# Designing a minibinder against a bacterial DUF1858 protein

The target is a bacterial DUF1858 domain-containing protein, and the sequence used may represent just one domain of it.

Target sequence: MKVLDLKKSLKEIVEEHPEVLDIMKELGFNEIVKPGMINTVGRVMTIPKGALMRGIDLDKIKETFKSKGFEIKD

Starting binder, 87 residues: SEAEKAEQVAEIMLDTLEEAVEEVMKQASAELRQEFKRFWQARFRSLDRVVRSLERRQGESEELRRAKRYARRAKRTLARIPAIPNQ

Here is the predicted structure of the unmutated complex.
């Protein structure tokens, strides 16, 4: 079972589950997924913060991750 | 309200930027610092458009004034990051 812990930083999530990078691209997060950005901004960014900053519905993001086999931990 | 949400977004963006600046200053190349600045500048330009739209539709408010103050502080913080000079 793959767990997506929304309290973890984007960098931590990507380290645990590398496929998250491609899912984030599908959701429209093309800038933050670049390696240099993951290693800087990604250390403090979380999926809820990113969703809020871009005006993306967090519930839709959660649904996408569930469809990819993740269990959401919030 | 929309104004309260805009203020909340501005504050979260500023706080996140200020936390990330420490990492960028520790380890990023000049090229990465410039990319970092462009990323945040784009986010705050989007916010500014939202704030201007709300002022036109709903008038000024303390929430929108605070959102603008957060954005101005972010602009000052970004200006202090050494990066590739603008053309």
């Amino acid at each position: 079972m793959k767990v997506l812990d929304l309290k973890k930083s984007l960098k931590e999530i990507v380290e645990e589950h590398p496929e998250v990078l491609d899912i984030m691209k599908e959701l429209g997060f093309n800038e933050i997924v670049k390696p240099g950005m993951i290693n800087t901004v990604g250390r403090v960014m979380t999926i809820p913060k990113g969703a809020l900053m871009r005006g993306i519905d967090l519930d839709k993001i959660k649904e996408t991750f569930k469809s990819k086999g993740f269990e959401i931990k919030d | 309200s929309e104004a309260e949400k805009a203020e909340q977004v501005a504050e979260i963006m500023l706080d996140t930027l200020e936390e990330a600046v420490e990492e960028v200053m520790k380890q990023a190349s000049a090229e990465l610092r410039q990319e970092f600045k462009r990323f945040w500048q784009a986010r705050f330009r989007s916010l500014d458009r939202v704030v201007r739209s709300l002022e036109r539709r709903q008038g000024e408010s303390e929430e929108l004034r605070r959102a603008k103050r957060y954005a101005r502080r972010a602009k000052r913080t970004l200006a202090r990051i050494p990066a590739i000079p603008n053309q």

The site on the target is mostly helical. It combines the nonpolar side chains of Ile32, Met37, Val41, Val44, Met45, Leu52 and Met53 with the small Gly36 and Thr40 and the charged Glu31, Lys34, Arg43, Lys49 and Arg54. The starting binder met this surface with its first two helices.

All structures and binding effects here are a prediction model's estimates, not measurements. Each design was compared with the parent sequence, meaning the best one up to that point, and all mutations were in the binder.

## Design 1: R52E and I81V

In our computational screen, R52E with I81V was predicted to strengthen binding. Neither position, in helix 2 and a loop respectively, had a steady target contact before or after. Elsewhere, binder Leu32 gained contact with target Met37, and binder Phe39 with target Val41 and Met45, suggesting an indirect effect on packing. Both mutations were carried forward.

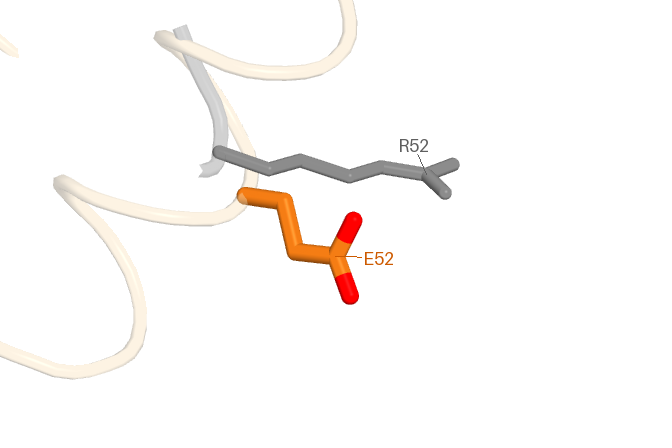
R52E, with no target residue near enough to draw; close-ups show old side chains in gray, new ones in orange and target residues in blue. Each close-up shows one of several predicted models, with close polar atoms joined by dashes; the text goes by what most predictions agree on, which may be fewer bonds.

## Design 2: E19R and E62P

Engineered into the parent sequence, E19R and E62P preserved predicted binding at about the same level. In helix 1, binder Arg19 lay against target Val44 as glutamate had, but brought a positive charge near target Lys49. Position 62, in helix 3, remained out of steady contact. Neither mutation was kept.

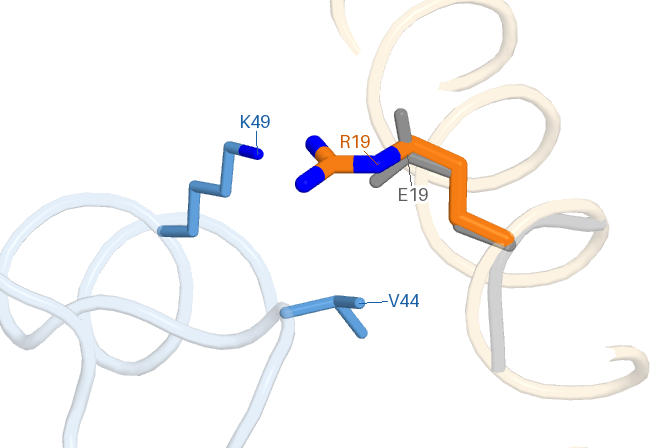
E19R with target Val44 and Lys49.

## Design 3: A20Q, Q27M and L32F

It would seem that A20Q, Q27M and L32F left predicted affinity far lower. In the parent sequence, Ala20 in helix 1 touched target Val41, the loop residue Gln27 touched target Thr40, and Leu32 in helix 2 covered target Gly36 and Met37. The variant could not be placed reliably on the target. Extra bulk at 20 or 32 may have crowded the interface, and the design was dropped.

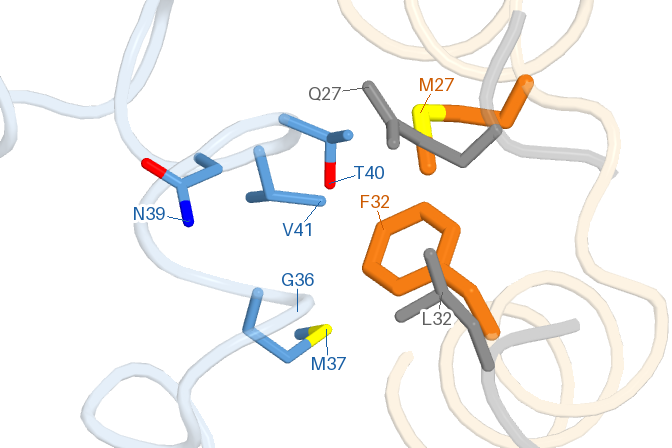
L32F and Q27M with target Gly36, Met37, Thr40 and Val41.

## Design 4: I12M and E23D

Computed affinity after I12M and E23D stood far below that of the parent sequence. In helix 1, binder Met12 extended isoleucine's contact with target Leu52 to Lys49 and Met53. Binder Asp23 still touched target Thr40 but lost glutamate's packing and salt bridge with target Arg43. Aspartate is one methylene shorter, so lost reach is a plausible cause, though the mutations were not separated. Both were discarded.

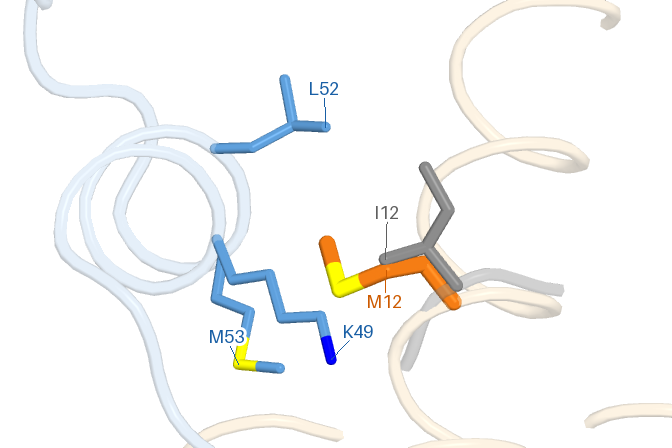
I12M with target Lys49, Leu52 and Met53.

## Design 5: V9L and F36L

Once V9L and F36L were introduced, the design became a much weaker binder in the model. Binder Leu9, in helix 1, kept target Leu52 and added Met53. In helix 2, however, Phe36 had rested on target Val41, whereas leucine made no steady contact. Binder Phe39 also lost target Met37 and Val41, so removing the ring may have unsettled neighbouring packing. The parent sequence stayed.

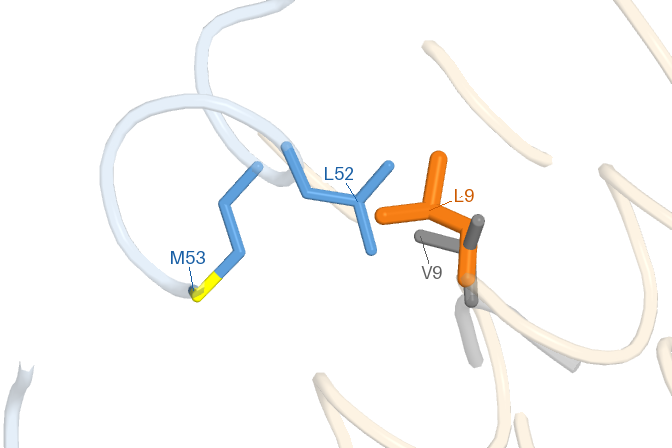
V9L with target Leu52 and Met53.

## Design 6: E19R and Q41N

Our screen predicted that E19R with Q41N would strengthen binding. Binder Arg19 again kept the contact with target Val44 and sat near Lys49, while position 41 in helix 2 had no steady contact either way. Binder Gln8 gained target Leu52 and binder Ile12 gained target Lys49, although binder Phe39 lost target Val41. These shifts do not clearly explain the gain, and E19R had brought none alongside E62P. Both mutations were carried forward.

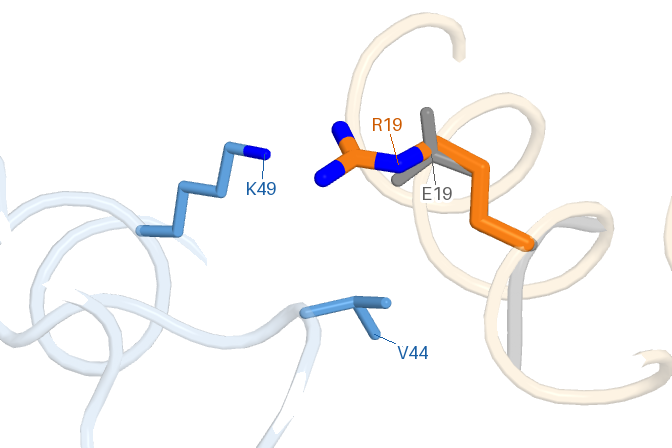
E19R beside target Val44 and Lys49.

## Design 7: L32Y and F36I

Built into the parent sequence, L32Y and F36I greatly loosened predicted binding. Binder Leu32 had covered target Gly36 and Met37, and binder Phe36 had met target Val41, but the variant had no dependable bound arrangement. Glycine lets a partner approach the backbone closely, which may leave little room for a ring at 32. The change at 36 could equally be responsible, and neither was kept.

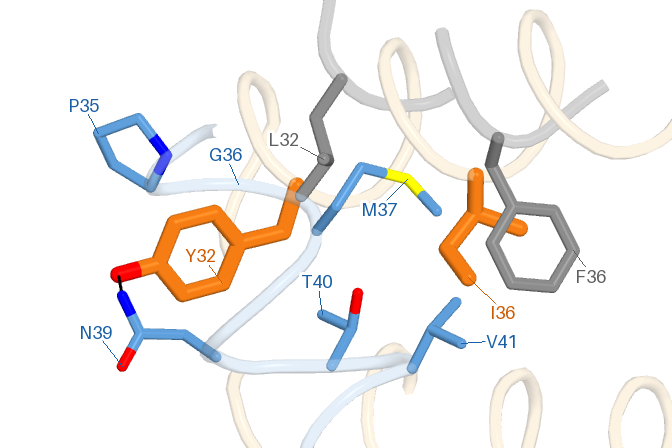
L32Y and F36I with target residues including Gly36, Met37 and Val41.

## Design 8: R19I and L32R

R19I with L32R appeared to leave modelled affinity much lower. Binder Ile19 retained target Val44 without the like charge near Lys49. Binder Arg32 lost leucine's contact with target Met37 and only grazed Pro35 and Gly36, while the salt bridge from binder Glu35 to target Lys34 disappeared. A charged side chain probably suits this nonpolar patch poorly. The design was set aside.

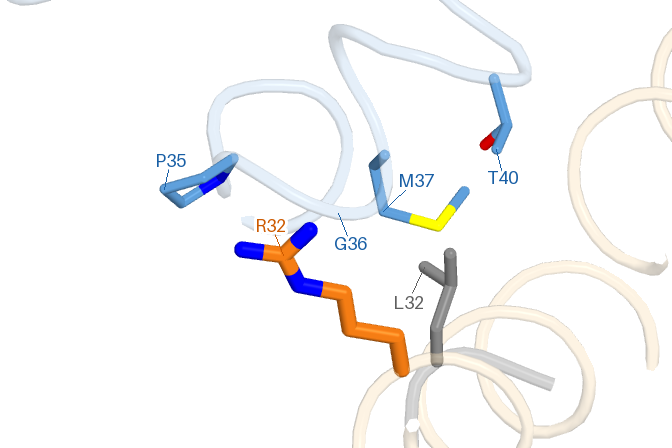
L32R with target Pro35, Gly36, Met37 and Thr40.

## Design 9: V9Y, L32T and F39N

Predicted affinity after V9Y, L32T and F39N stood below that of the parent sequence. Binder Tyr9 kept target Leu52 and added Met53, including a hydrogen bond to its backbone. Binder Thr32 held target Gly36 but lost Met37. In helix 2, Phe39 had spanned target Glu31, Met37 and Met45, whereas asparagine merely brushed the first two. Lost nonpolar packing probably outweighed the hydrogen bond, and none of the mutations was kept.

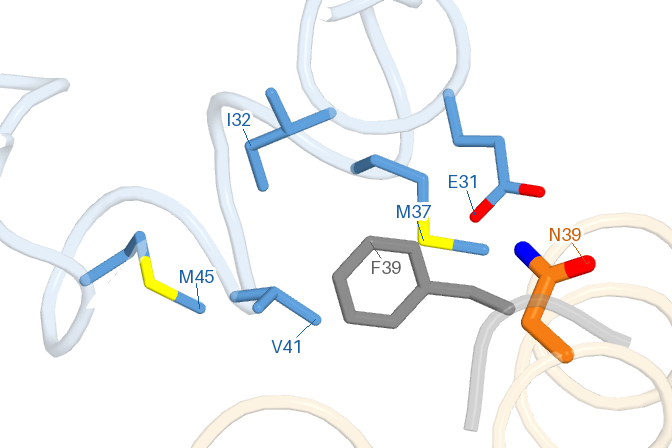
F39N with target residues including Glu31, Met37 and Met45.

## Design 10: R19Y, F39W and R43A

With R19Y, F39W and R43A introduced, the design was expected to bind far more weakly. Binder Tyr19 added target Arg43 to its Val44 contact, and binder Trp39 traded target Met45 for Ile32 and Met53. Alanine at binder position 43, in helix 2, removed both a salt bridge to target Glu31 and a like charge near target Arg54. Binder Leu32 and Phe36 lost target Met37 and Val41 respectively, perhaps displaced by the larger ring at 39. The design was dropped.

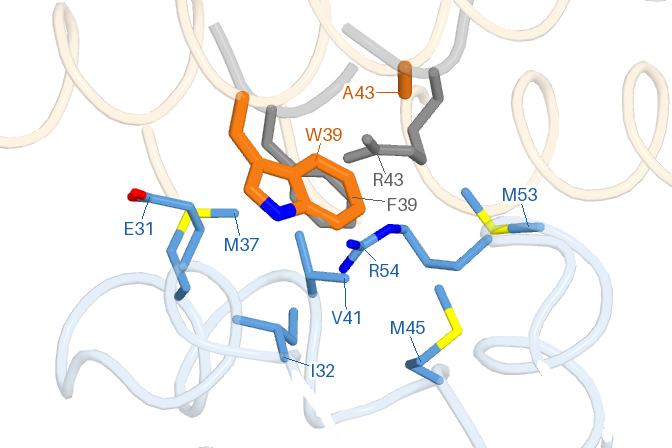
F39W and R43A with target residues including Glu31, Ile32, Met37, Met53 and Arg54.

## Design 11: F36I and A42D

In the screen, F36I with A42D was predicted to weaken binding greatly. Binder Ile36 kept target Val41 and added Met37, so lost contact there does not explain the result. In helix 2, Ala42 had only skimmed target Glu31, and aspartate put a negative charge beside that acid. Repulsion, a poorer fit of the branched isoleucine, or both may have mattered. Neither mutation was kept.

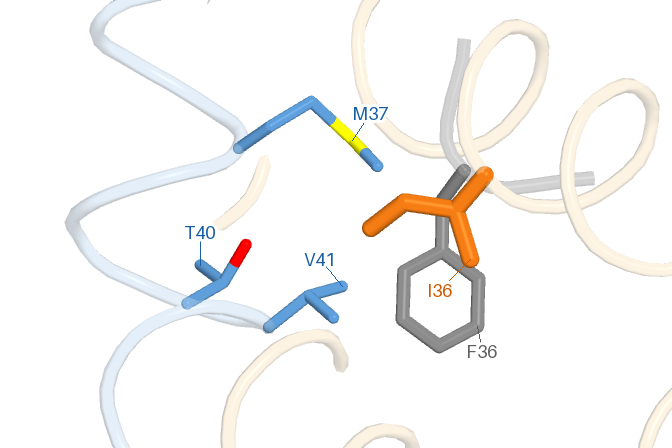
F36I with target Met37, Thr40 and Val41.

## Design 12: D15E and R43D

Engineered into the parent sequence, D15E and R43D loosened modelled binding. Position 15, in helix 1, lost a faint contact with target Lys49. Reversing the charge at binder position 43 exchanged the salt bridge to target Glu31 for one to target Arg54. That looks attractive, since it also removed a repulsion, but binder Thr16 lost target Met53 and binder Phe39 lost target Met45. The new pairing may have come at a cost in packing, and the parent sequence stayed.

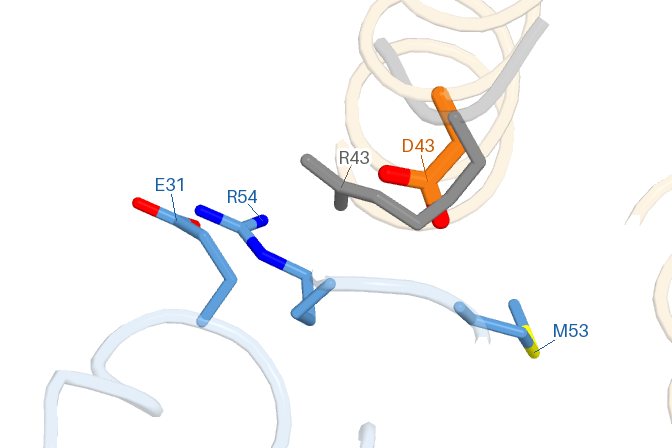
R43D with target Glu31, Met53 and Arg54.

## Design 13: Q8R, R19M and A42G

It would seem that Q8R, R19M and A42G left computed affinity far lower. In helix 1, binder Arg8 lost glutamine's contact with target Leu52, while Met19 stayed on target Val44. Binder Gly42 gave up alanine's light touch on target Glu31. These changes seem small for so large a drop, although glycine can also destabilize a helix. All were discarded.

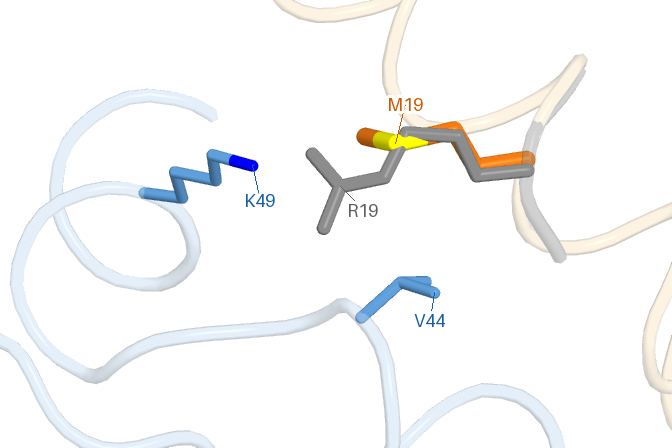
R19M with target Val44 and Lys49.

## Design 14: Q27E, A28N and R80A

Predicted affinity after Q27E, A28N and R80A stood above that of the parent sequence. Binder Glu27 touched target Thr40 more lightly than glutamine had, and neither loop position 28 nor position 80 in helix 3 made steady contact before or after. Binder Phe39 regained target Val41, while binder Gln8 lost target Leu52. The contacts offer no clear cause, though a more negative binder might suit the site's basic residues. All three mutations were carried forward.

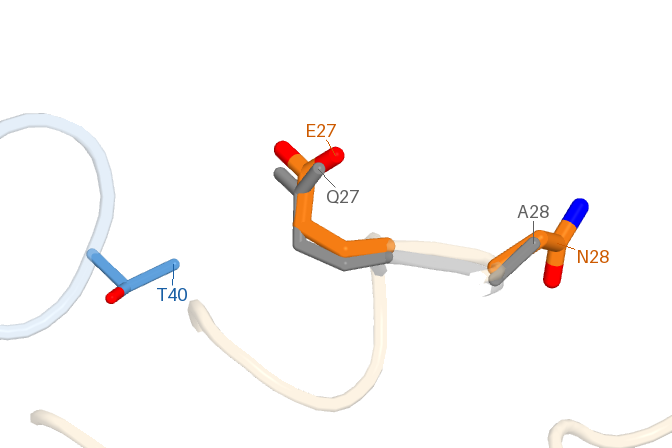
Q27E and A28N with target Thr40.

## Design 15: R19F and E23W

Once R19F and E23W were introduced, the design became a much weaker predicted binder. Binder Phe19 kept target Val44. Binder Trp23 lay against target Thr40 and Arg43 but could not form glutamate's salt bridge. As with E23D, losing that bridge accompanied a large drop, although binder Phe39 also lost target Val41 and Met45 here. Neither mutation was kept.

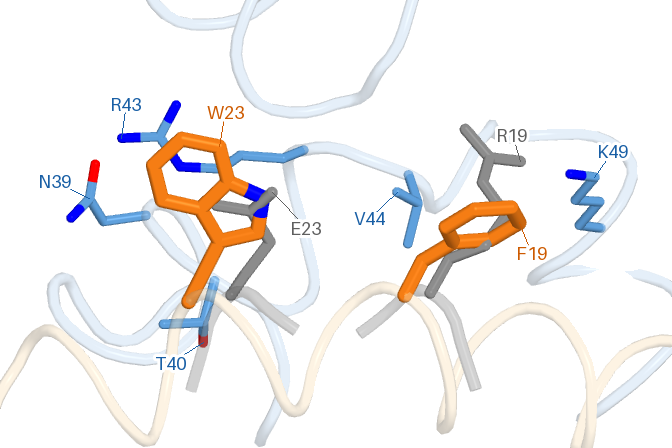
E23W and R19F with target residues including Thr40, Arg43 and Val44.

## Design 16: T16V and Y70K

Our screen predicted that T16V with Y70K would leave binding essentially unchanged. In helix 1, binder Thr16 had touched target Met53, whereas the similarly shaped but nonpolar valine touched Val44. Binder Ile12 and Phe39 picked up target Met53, perhaps offsetting packing lost elsewhere. Position 70, in helix 3, had no steady contact either way. The parent sequence stayed.

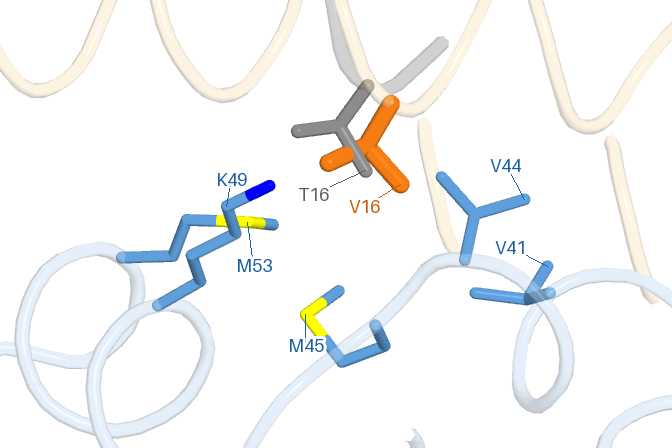
T16V with target residues including Val44 and Met53.

## Design 17: I12S and E27Y

Placed in the parent sequence, I12S and E27Y sharply loosened predicted binding. Binder Ile12 had lain against target Lys49 and binder Glu27 had grazed target Thr40, but the variant's position on the target was uncertain. Serine removes nonpolar surface and tyrosine adds bulk to the loop, so either could have contributed. Both were discarded.

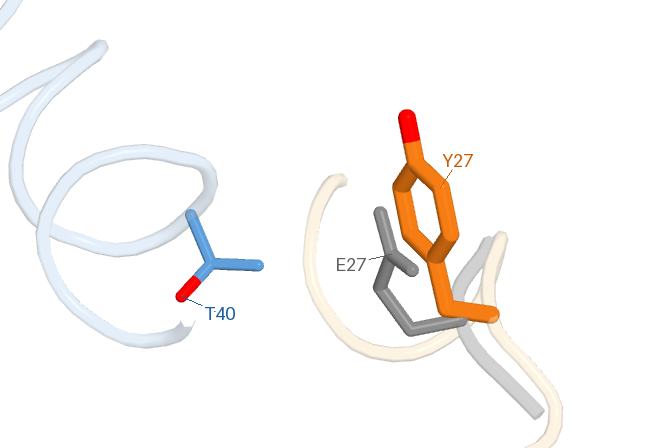
E27Y, overlaid on the parent sequence's pose, with target Thr40.

## Design 18: T16V and V24L

T16V with V24L appeared to leave modelled affinity about where it was. Binder Val16 again switched from target Met53 to Val44, and Leu24 in helix 1 touched target Thr40 as valine had. Nearby packing rearranged, but these conservative changes seemed tolerated. They were not carried forward.

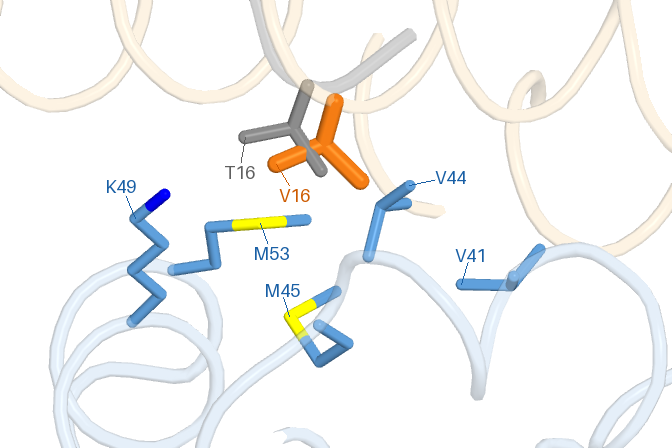
T16V among target Val41, Val44, Met45, Lys49 and Met53.

## Design 19: R19A, V24S and F36L

Computed affinity after R19A, V24S and F36L stood far below that of the parent sequence. Binder Ala19 still touched target Val44, but Ser24 had only a marginal contact with target Thr40, and Leu36 met target Met37 instead of Val41. Each replacement was smaller, plausibly leaving the interface underpacked. The design was dropped.

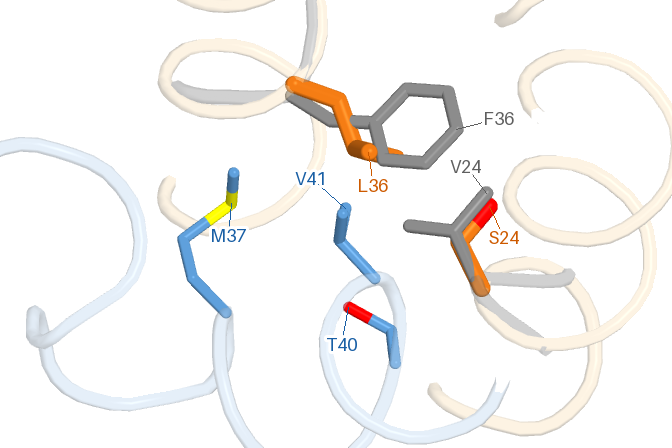
F36L and V24S with target Met37, Thr40 and Val41.

## The final design

Design 14 was the best overall, with a confidently modelled interface and far better predicted binding than the start. It carried E19R, Q27E, A28N, Q41N, R52E, R80A and I81V.

Final sequence: SEAEKAEQVAEIMLDTLERAVEEVMKENSAELRQEFKRFWNARFRSLDRVVESLERRQGESEELRRAKRYARRAKRTLAAVPAIPNQ

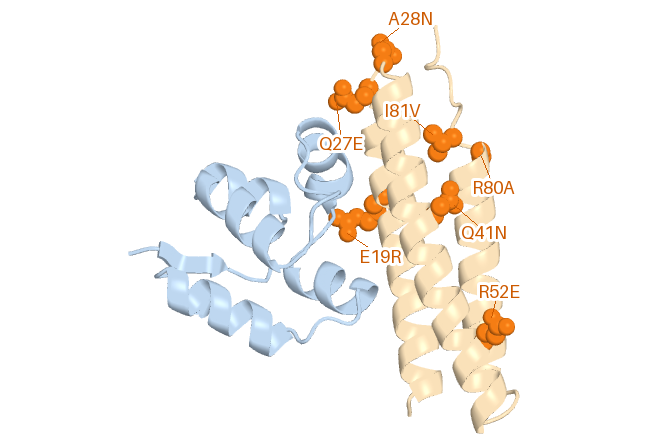
The final complex, with the target in pale blue, the binder in pale orange and side chains that differ from the start as orange spheres.

## What this target wants from a binder

Mutations always came in groups, so preferences at individual positions are inferences. The predicted gains came from designs that preserved the nonpolar core and mostly changed positions with no steady target contact.

On binder helix 2, the predictions favor Leu32 over target Gly36 and Met37, Phe36 on target Val41, and Phe39 across target Glu31, Met37, Val41 and Met45. Every design that replaced one of these fared worse. Binder Trp40, never varied, covered target Met53.

On binder helix 1, they favor nonpolar side chains at 9, 12 and 13 along target Leu52, Lys49 and Met53, and the small Ala20 against target Val41. Threonine or valine served at 16, and valine or leucine at 24. Every residue tried at 19 touched target Val44, and every design replacing Arg19 fared far worse, though accompanying mutations could account for that.

The favored charges are binder Glu23 paired with target Arg43, binder Glu35 with target Lys34, and binder Arg43 with target Glu31. The predictions argue against shortening or neutralizing Glu23, putting a ring or polar group at 32, removing the ring at 36, resizing Phe39, and placing an acid or glycine at 42.